Biochemist: The site we want to cover on the tail assembly protein G domain-containing protein from Vibrio is a chemical patchwork. Greasy residues such as L26, L29, V33, I61 and V65 lie among acids (E30, E34, E38, D43) and bases (R25, R57, K114). A binder has to bury the first kind without stranding charges against the second. Here are the two chains.

Target sequence: MYLHTLPISVGSKTFVLSEFTALDRLRDLEYTVEQPEEEVLGDNASDKEKMAYGLRREQIILDQVTHSIALSLVHQHRSDDNNVHEYAHVLELQNTVKAQWPNRKVNEAYELLKKLNDPKFEPEEESEPKEPQDPPTPEKS

Starting binder, 89 residues: HSEEEKKEEIEELEEQIDSLEFNMDFKQDQREYAEVFIEALEESSDDGDDEIKKIIEKLKKLLKALDENYEYDEKELKEAKEMLKKAKQ

Modelled complex:
Amino acid sequence: MYLHTLPISVGSKTFVLSEFTALDRLRDLEYTVEQPEEEVLGDNASDKEKMAYGLRREQIILDQVTHSIALSLVHQHRSDDNNVHEYAHVLELQNTVKAQWPNRKVNEAYELLKKLNDPKFEPEEESEPKEPQDPPTPEKS
Amino acid sequence: HSEEEKKEEIEELEEQIDSLEFNMDFKQDQREYAEVFIEALEESSDDGDDEIKKIIEKLKKLLKALDENYEYDEKELKEAKEMLKKAKQ
């Protein structure tokens, strides 16, 4: 079986996202399970405590999303040899994405990855490139 | 100076809203994946493998945390949208 792929451009470079293998899925879920347990904020939480909680949650999400992206990107480097260097390489890619990709590209990559991992994904033959993009009126961050 | 401060506040709120909406969508995706994985593990673990049981317990704790965090984010999103509306007045 072939892994489906979708390209993403970051600056002047093009990267290739792949659908998850079964191993990628397990590694991604293990990463999620290894996250610290959440403590529920009490009703008396201060504004400072609320802000710290929100920042921690955003860091956790960023770490998870970039880990997913890195699992997908690593297939460009022929990481099928199944060794420890391969997963360390995923972690290096994760740090690179966190340090170098604009947040809007991280989000775009994750949306492409969701599409790739959708069981109903069928690579269309470019039969419908929407030039107007019917963008919602969003102002990107 | 007041106009410049308004522009900065609006940009910060728009970034916060975008981040919250993405985080909420991500949490929904994770909940769906975890639920499917739990079902698969429960079907394959009739013999009560202790390692599989531990994974299932961690995934269930994750689901509970995701639900609580989603509710928190939903409240923060409503507040940010209200602040953005005021800042644009």

Structural biologist: One caution first: the structures and the binding changes we discuss are all computed by a model, and none has been observed in an experiment. For the starting binder, the model doesn't settle on a way of docking.

Biochemist: The first design has two mutations in the binder's first helix, E15->W and F26->Y. How does it fare?

Structural biologist: It is level with the parent sequence by the score, so the parent stays. Neither version docks in a settled way, so there are no contacts to explain the result.

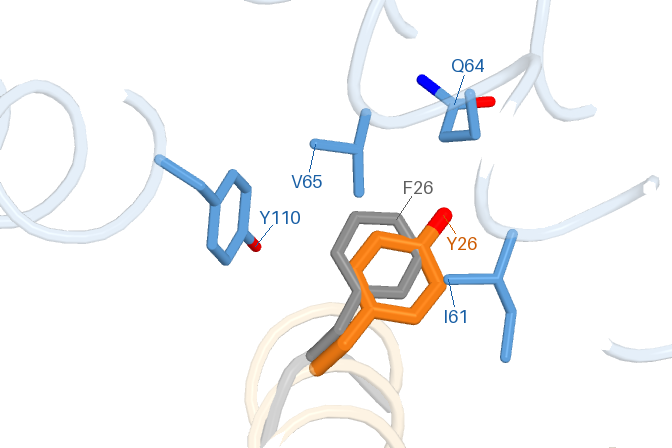
Binder mutation F26->Y, with the old side chain in gray, the new one in orange and target residues I61, Q64, V65 and Y110 in blue. These views use one predicted model apiece and draw its polar contacts as dashes; the text follows the consensus of the predictions, so the two can differ.

Biochemist: Next is a single mutation in the second helix, N69->T.

Structural biologist: This design is superior by the score and becomes the parent sequence. T69 hydrogen-bonds to the target's E38 and packs against it. A small side chain with a hydroxyl plausibly suits that acidic neighbor, though N69 has no reliable contacts for comparison.

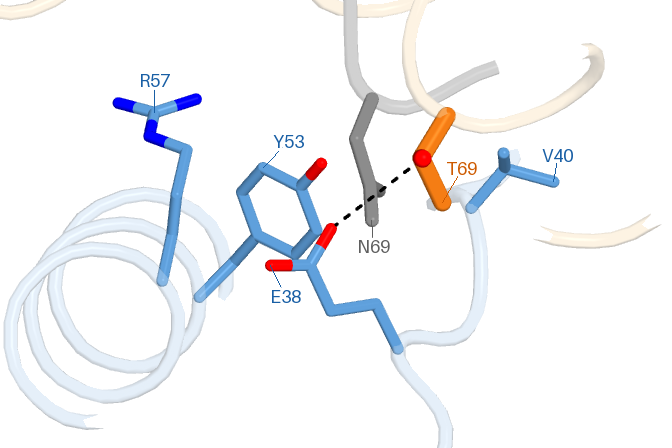
Binder mutation N69->T, shown with target residues E38, V40, Y53 and R57.

Biochemist: Also in the second helix, what does K58->W do?

Structural biologist: By the score it is inferior, and T69 remains the only change carried forward. K58 packs against the target's V33, whereas W58 has no dependable placement. The swap trades a flexible, charged chain for a bulky aromatic, but the contacts can't say why that costs.

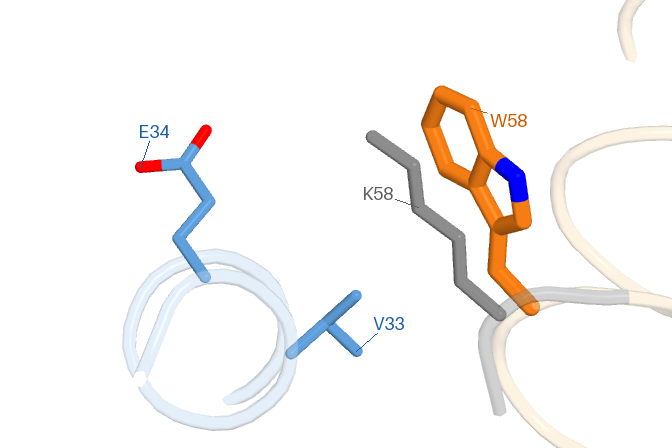
Binder mutation K58->W, shown with target residues V33 and E34.

Biochemist: Now one mutation in each helix: D29->Y in the first and I55->F in the second.

Structural biologist: The pair is far superior by the score, and both mutations join the parent sequence. D29 has a salt bridge with the target's K114 and a hydrogen bond to Y110; Y29 keeps only packing on K114. I55 has no steady contact, while F55 packs on L26, L29 and E30. T69 loses its hydrogen bond to E38. The new greasy contact may help, but the two mutations are not separated, so neither earns the credit.

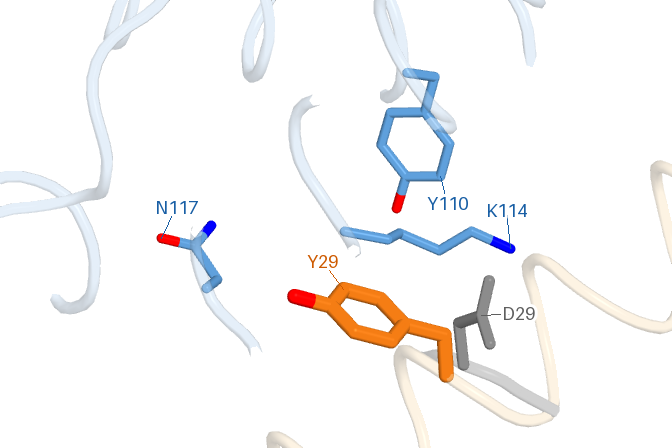
Binder mutation D29->Y, shown with target residues Y110, K114 and N117.

Biochemist: Near the start of the first helix, consider L20->Q with F22->L.

Structural biologist: Far inferior by the score, so the parent sequence stands. L20 only grazes the target's R57, and Q20 has no steady contact. F22 packs on V65, N107 and Y110; L22 reaches just I61 and Y110. Binder residues D73 and E76 also lose their salt bridges with R57. Losing the larger aromatic at 22 could contribute, but the mutations come together.

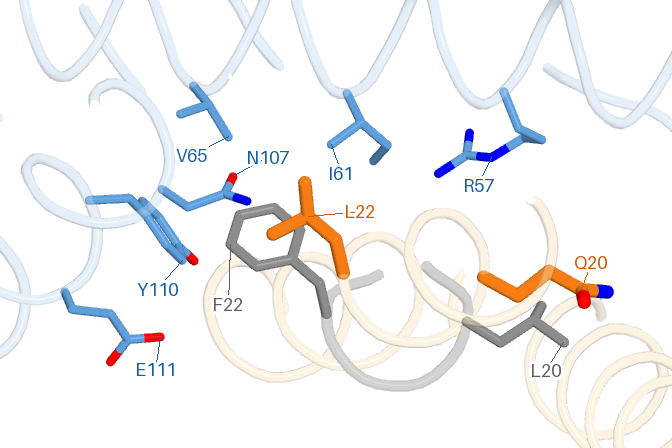
Binder mutations F22->L and L20->Q, shown with target residues R57, I61, V65, N107, Y110 and E111.

Biochemist: Further along that helix, F26->N is combined with Y29->F.

Structural biologist: That design is inferior by the score and is not kept. F26 packs on the target's I61, Q64, V65 and Y110. N26 keeps I61 and Y110, adding a hydrogen bond to Y110, but gives up the other two. F29 packs on K114 just as Y29 does. The smaller, polar N26 probably fills a greasy spot less well, though the pairing leaves some doubt.

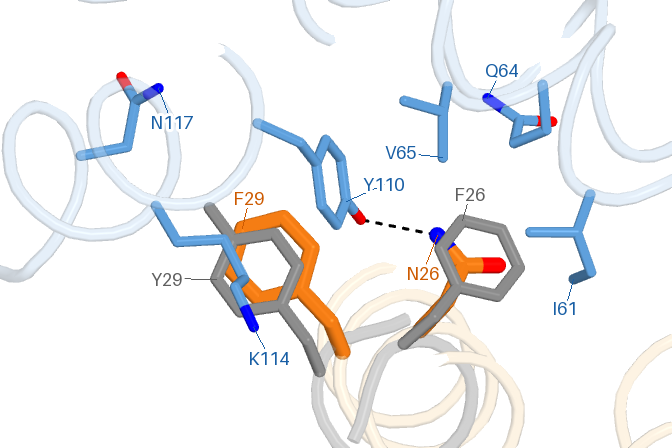
Binder mutations F26->N and Y29->F, shown with target residues I61, Q64, V65, Y110, K114 and N117.

Biochemist: What about a reversal of charge in the second helix, E68->K?

Structural biologist: It is superior by the score, and K68 enters the parent sequence. E68 merely brushes the target's V40; K68 packs on it, and T69 now does too. Lysine's longer carbon chain may offer V40 more to pack against. The gain comes despite a lost hydrogen bond between N23 and E58, and despite D73 sitting near the like-charged E38.

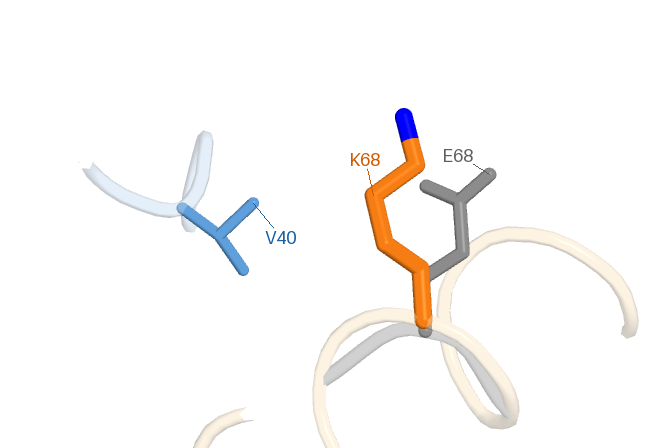
Binder mutation E68->K, shown with target residue V40.

Biochemist: Back to position 69, this time with a large aromatic: T69->Y.

Structural biologist: Inferior by the score; T69 stays. Y69 hydrogen-bonds to the backbone of the target's E38 and packs on V40 and R57, so it isn't short of contacts. Elsewhere, though, F22 loses V65 and Y110, and K27 loses its salt bridge with E38. The likely reading is that the extra bulk costs more around it than it gains.

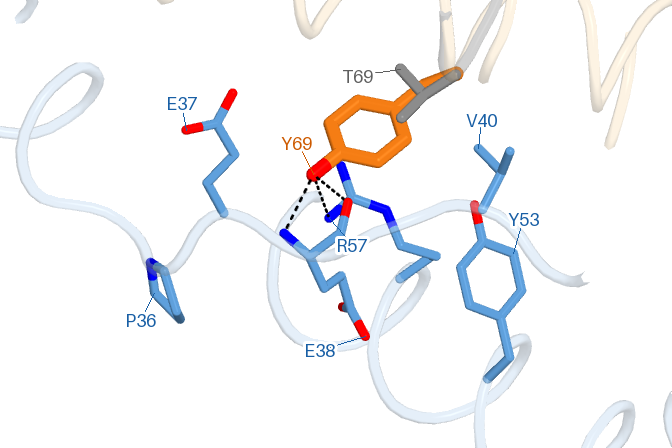
Binder mutation T69->Y, shown with target residues P36, E37, E38, V40, Y53 and R57.

Biochemist: And a positive charge at the same place, T69->R?

Structural biologist: This one is also inferior by the score, and the parent sequence is unchanged. R69 packs on the target's V40 and R57, but that puts two positive charges side by side, which should repel. The salt bridge from K27 to E38 disappears as well.

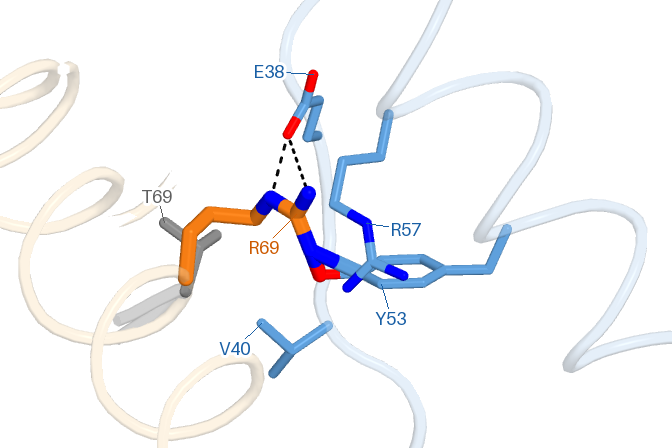
Binder mutation T69->R, shown with target residues E38, V40, Y53 and R57.

Biochemist: One turn back along the second helix or so, L62->Q makes a greasy residue polar.

Structural biologist: The design is far inferior by the score and is dropped. L62 packs on the target's T32 and V33. Q62 keeps T32 and hydrogen-bonds to the backbone of Q35, but loses V33. K58 also loses its salt bridge with E34, and K68 its packing on V40. A polar side chain is probably a poor partner for V33.

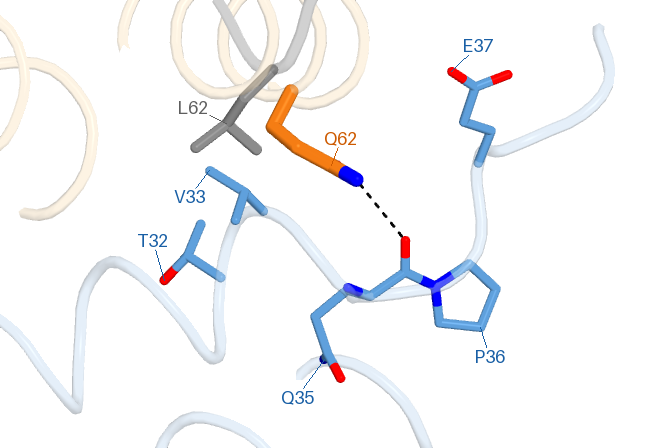
Binder mutation L62->Q, shown with target residues T32, V33, Q35, P36 and E37.

Biochemist: Two acids in the first helix come next, L20->D and Y29->D.

Structural biologist: Far inferior by the score, so Y29 and L20 remain. Yet the contacts look attractive: D20 forms a salt bridge with the target's R57, and D29 forms one with K114 plus a hydrogen bond to Y110. They don't explain the result, and the pair can't tell us which mutation is to blame.

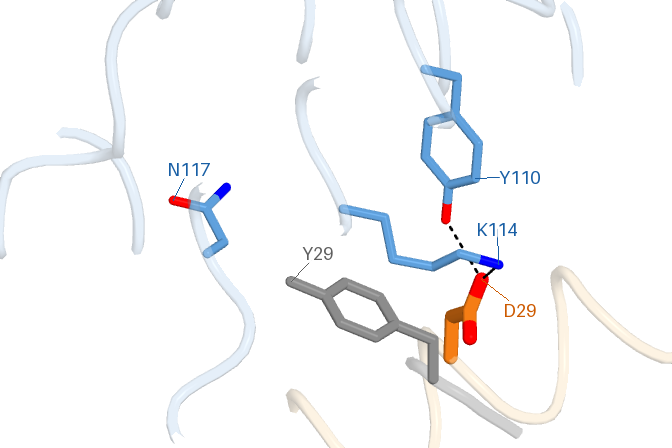
Binder mutation Y29->D, shown with target residues Y110, K114 and N117.

Biochemist: Position 22 again, now alone: F22->H.

Structural biologist: It is inferior by the score, and F22 is retained. F22 packs on the target's V65, N107 and Y110, while H22 only skims I61. K75 gains a salt bridge with D43, but E76 loses its own with R57. Histidine is smaller and more polar, which probably suits this greasy spot less.

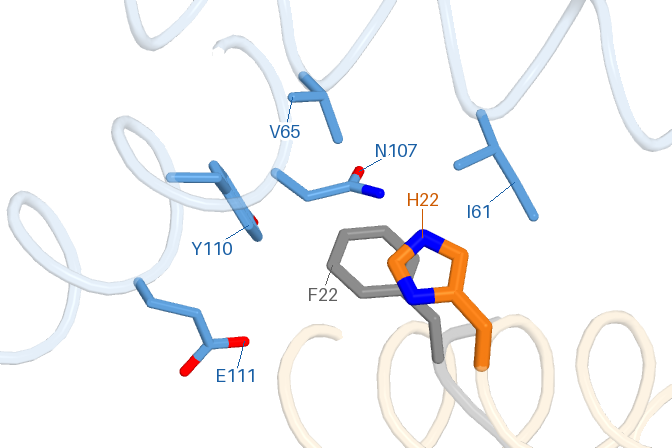
Binder mutation F22->H, shown with target residues I61, V65, N107, Y110 and E111.

Biochemist: Late in the second helix, what follows from K75->E?

Structural biologist: A design far inferior by the score; K75 stays. K75 has only a light touch on the target's D43, and E75 has no steady contact. T69 also stops packing on V40. A negative side chain facing a negative D43 would be expected to repel it.

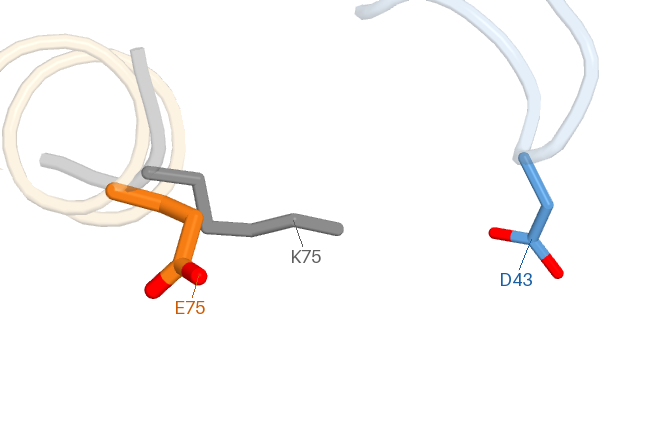
Binder mutation K75->E, shown with target residue D43.

Biochemist: Then a pair across both helices, F37->R and E76->F.

Structural biologist: The pair is far inferior by the score and goes no further. F37 packs on the target's L26 and L29; R37 finds no steady partner. E76 gives up its salt bridge with R57, and F76 packs on K50 and Y53 instead. L59, K68 and T69 all lose packing too. A charged arginine is a likely mismatch for two leucines, but the damage can't be divided between the mutations.

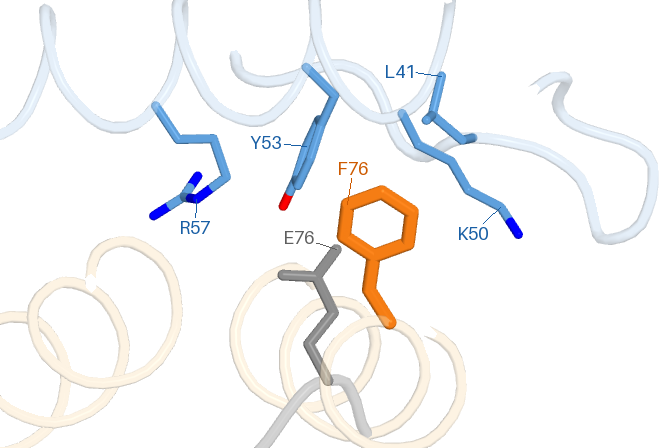
Binder mutation E76->F, shown with target residues L41, K50, Y53 and R57.

Biochemist: In the first helix, N23->Y puts an aromatic next to F22.

Structural biologist: Superior by the score, so Y23 joins the parent sequence. N23 packs on the target's I61 alone; Y23 covers both I61 and R57. K75 also gains a salt bridge with D43. The larger aromatic surface probably helps.

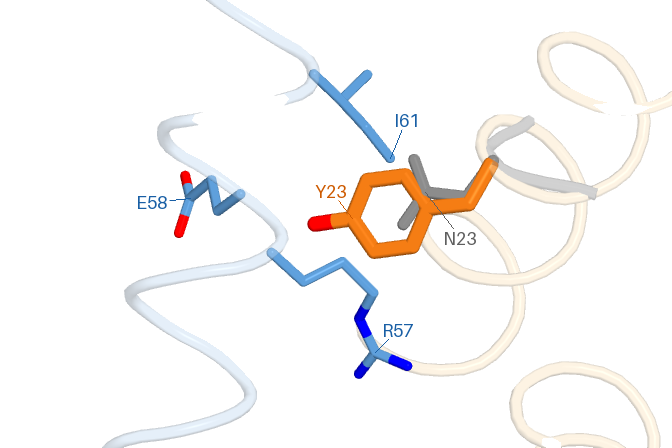
Binder mutation N23->Y, shown with target residues R57, E58 and I61.

Biochemist: Position 62 returns with a greasy replacement, L62->F.

Structural biologist: By the score it is level with the parent sequence, which keeps L62. Both side chains pack on the target's T32 and V33, in line with the similar result.

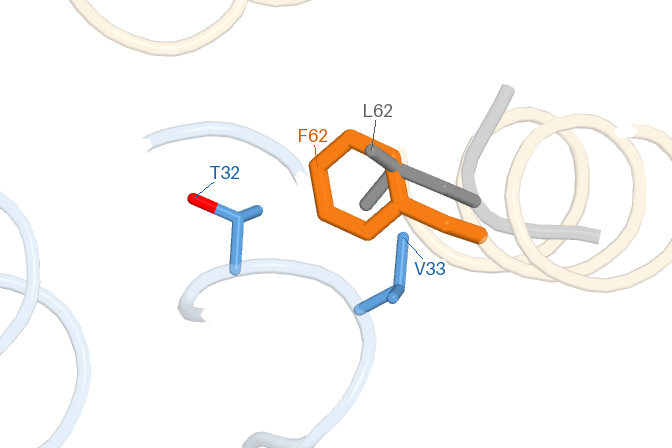
Binder mutation L62->F, shown with target residues T32 and V33.

Biochemist: Last, T69->Y is tried on this newer parent, together with K75->R.

Structural biologist: Far inferior by the score, so neither is adopted. Y69 again hydrogen-bonds to the backbone of the target's E38, and packs on E38, V40 and R57. R75 keeps the positive charge but only grazes D43, where K75 has a salt bridge. K27 and E76 lose their salt bridges with E38 and R57. Bulk at 69 is a plausible culprit, since T69->Y alone is also inferior, but the share due to R75 is unknown.

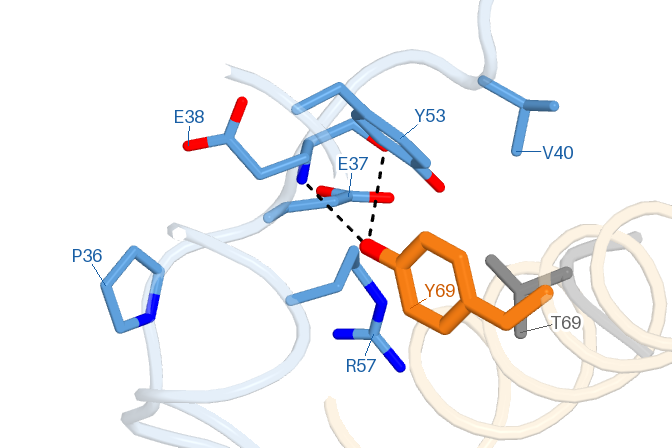
Binder mutation T69->Y, shown with target residues P36, E37, E38, V40, Y53 and R57.

Biochemist: So which design stands at the end?

Structural biologist: The one completed by N23->Y. It carries N69->T, D29->Y, I55->F, E68->K and N23->Y, and is far superior to the starting binder by the score, with a confidently predicted interface.

Final binder: HSEEEKKEEIEELEEQIDSLEFYMDFKQYQREYAEVFIEALEESSDDGDDEIKKFIEKLKKLLKALDKTYEYDEKELKEAKEMLKKAKQ

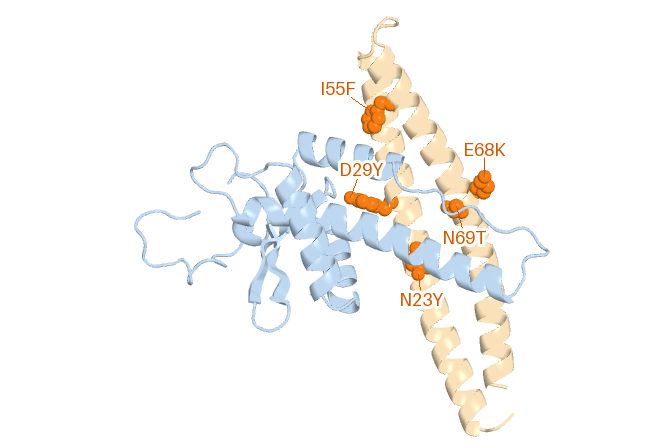
The whole final complex, with the target in pale blue, the binder in pale orange and the side chains that differ from the start as orange spheres.

Biochemist: What does this target want from a binder, then?

Structural biologist: The predictions favor greasy and aromatic side chains along the middle of the interface. In the first helix, F22 and F26 serve the patch around I61, V65 and Y110, with Y23 alongside on I61 and R57. F37 and F55 meet L26 and L29, though both were tested only in pairs. Position 62 accepts leucine or phenylalanine against V33, but not glutamine.

Biochemist: And around the rim?

Structural biologist: Charges that complement the target. K27, K58 and K75 pair with E38, E34 and D43, while D73 and E76 pair with R57. K68 lies along V40, and position 69 favors a small threonine over tyrosine or arginine. Things to avoid are polar replacements at 22 and 62, a negative charge at 75 and extra bulk at 69. Position 29 is less clear: tyrosine is in the best design, yet aspartate makes good-looking contacts in a losing pair. A new salt bridge or hydrogen bond, then, is no guarantee of a better prediction.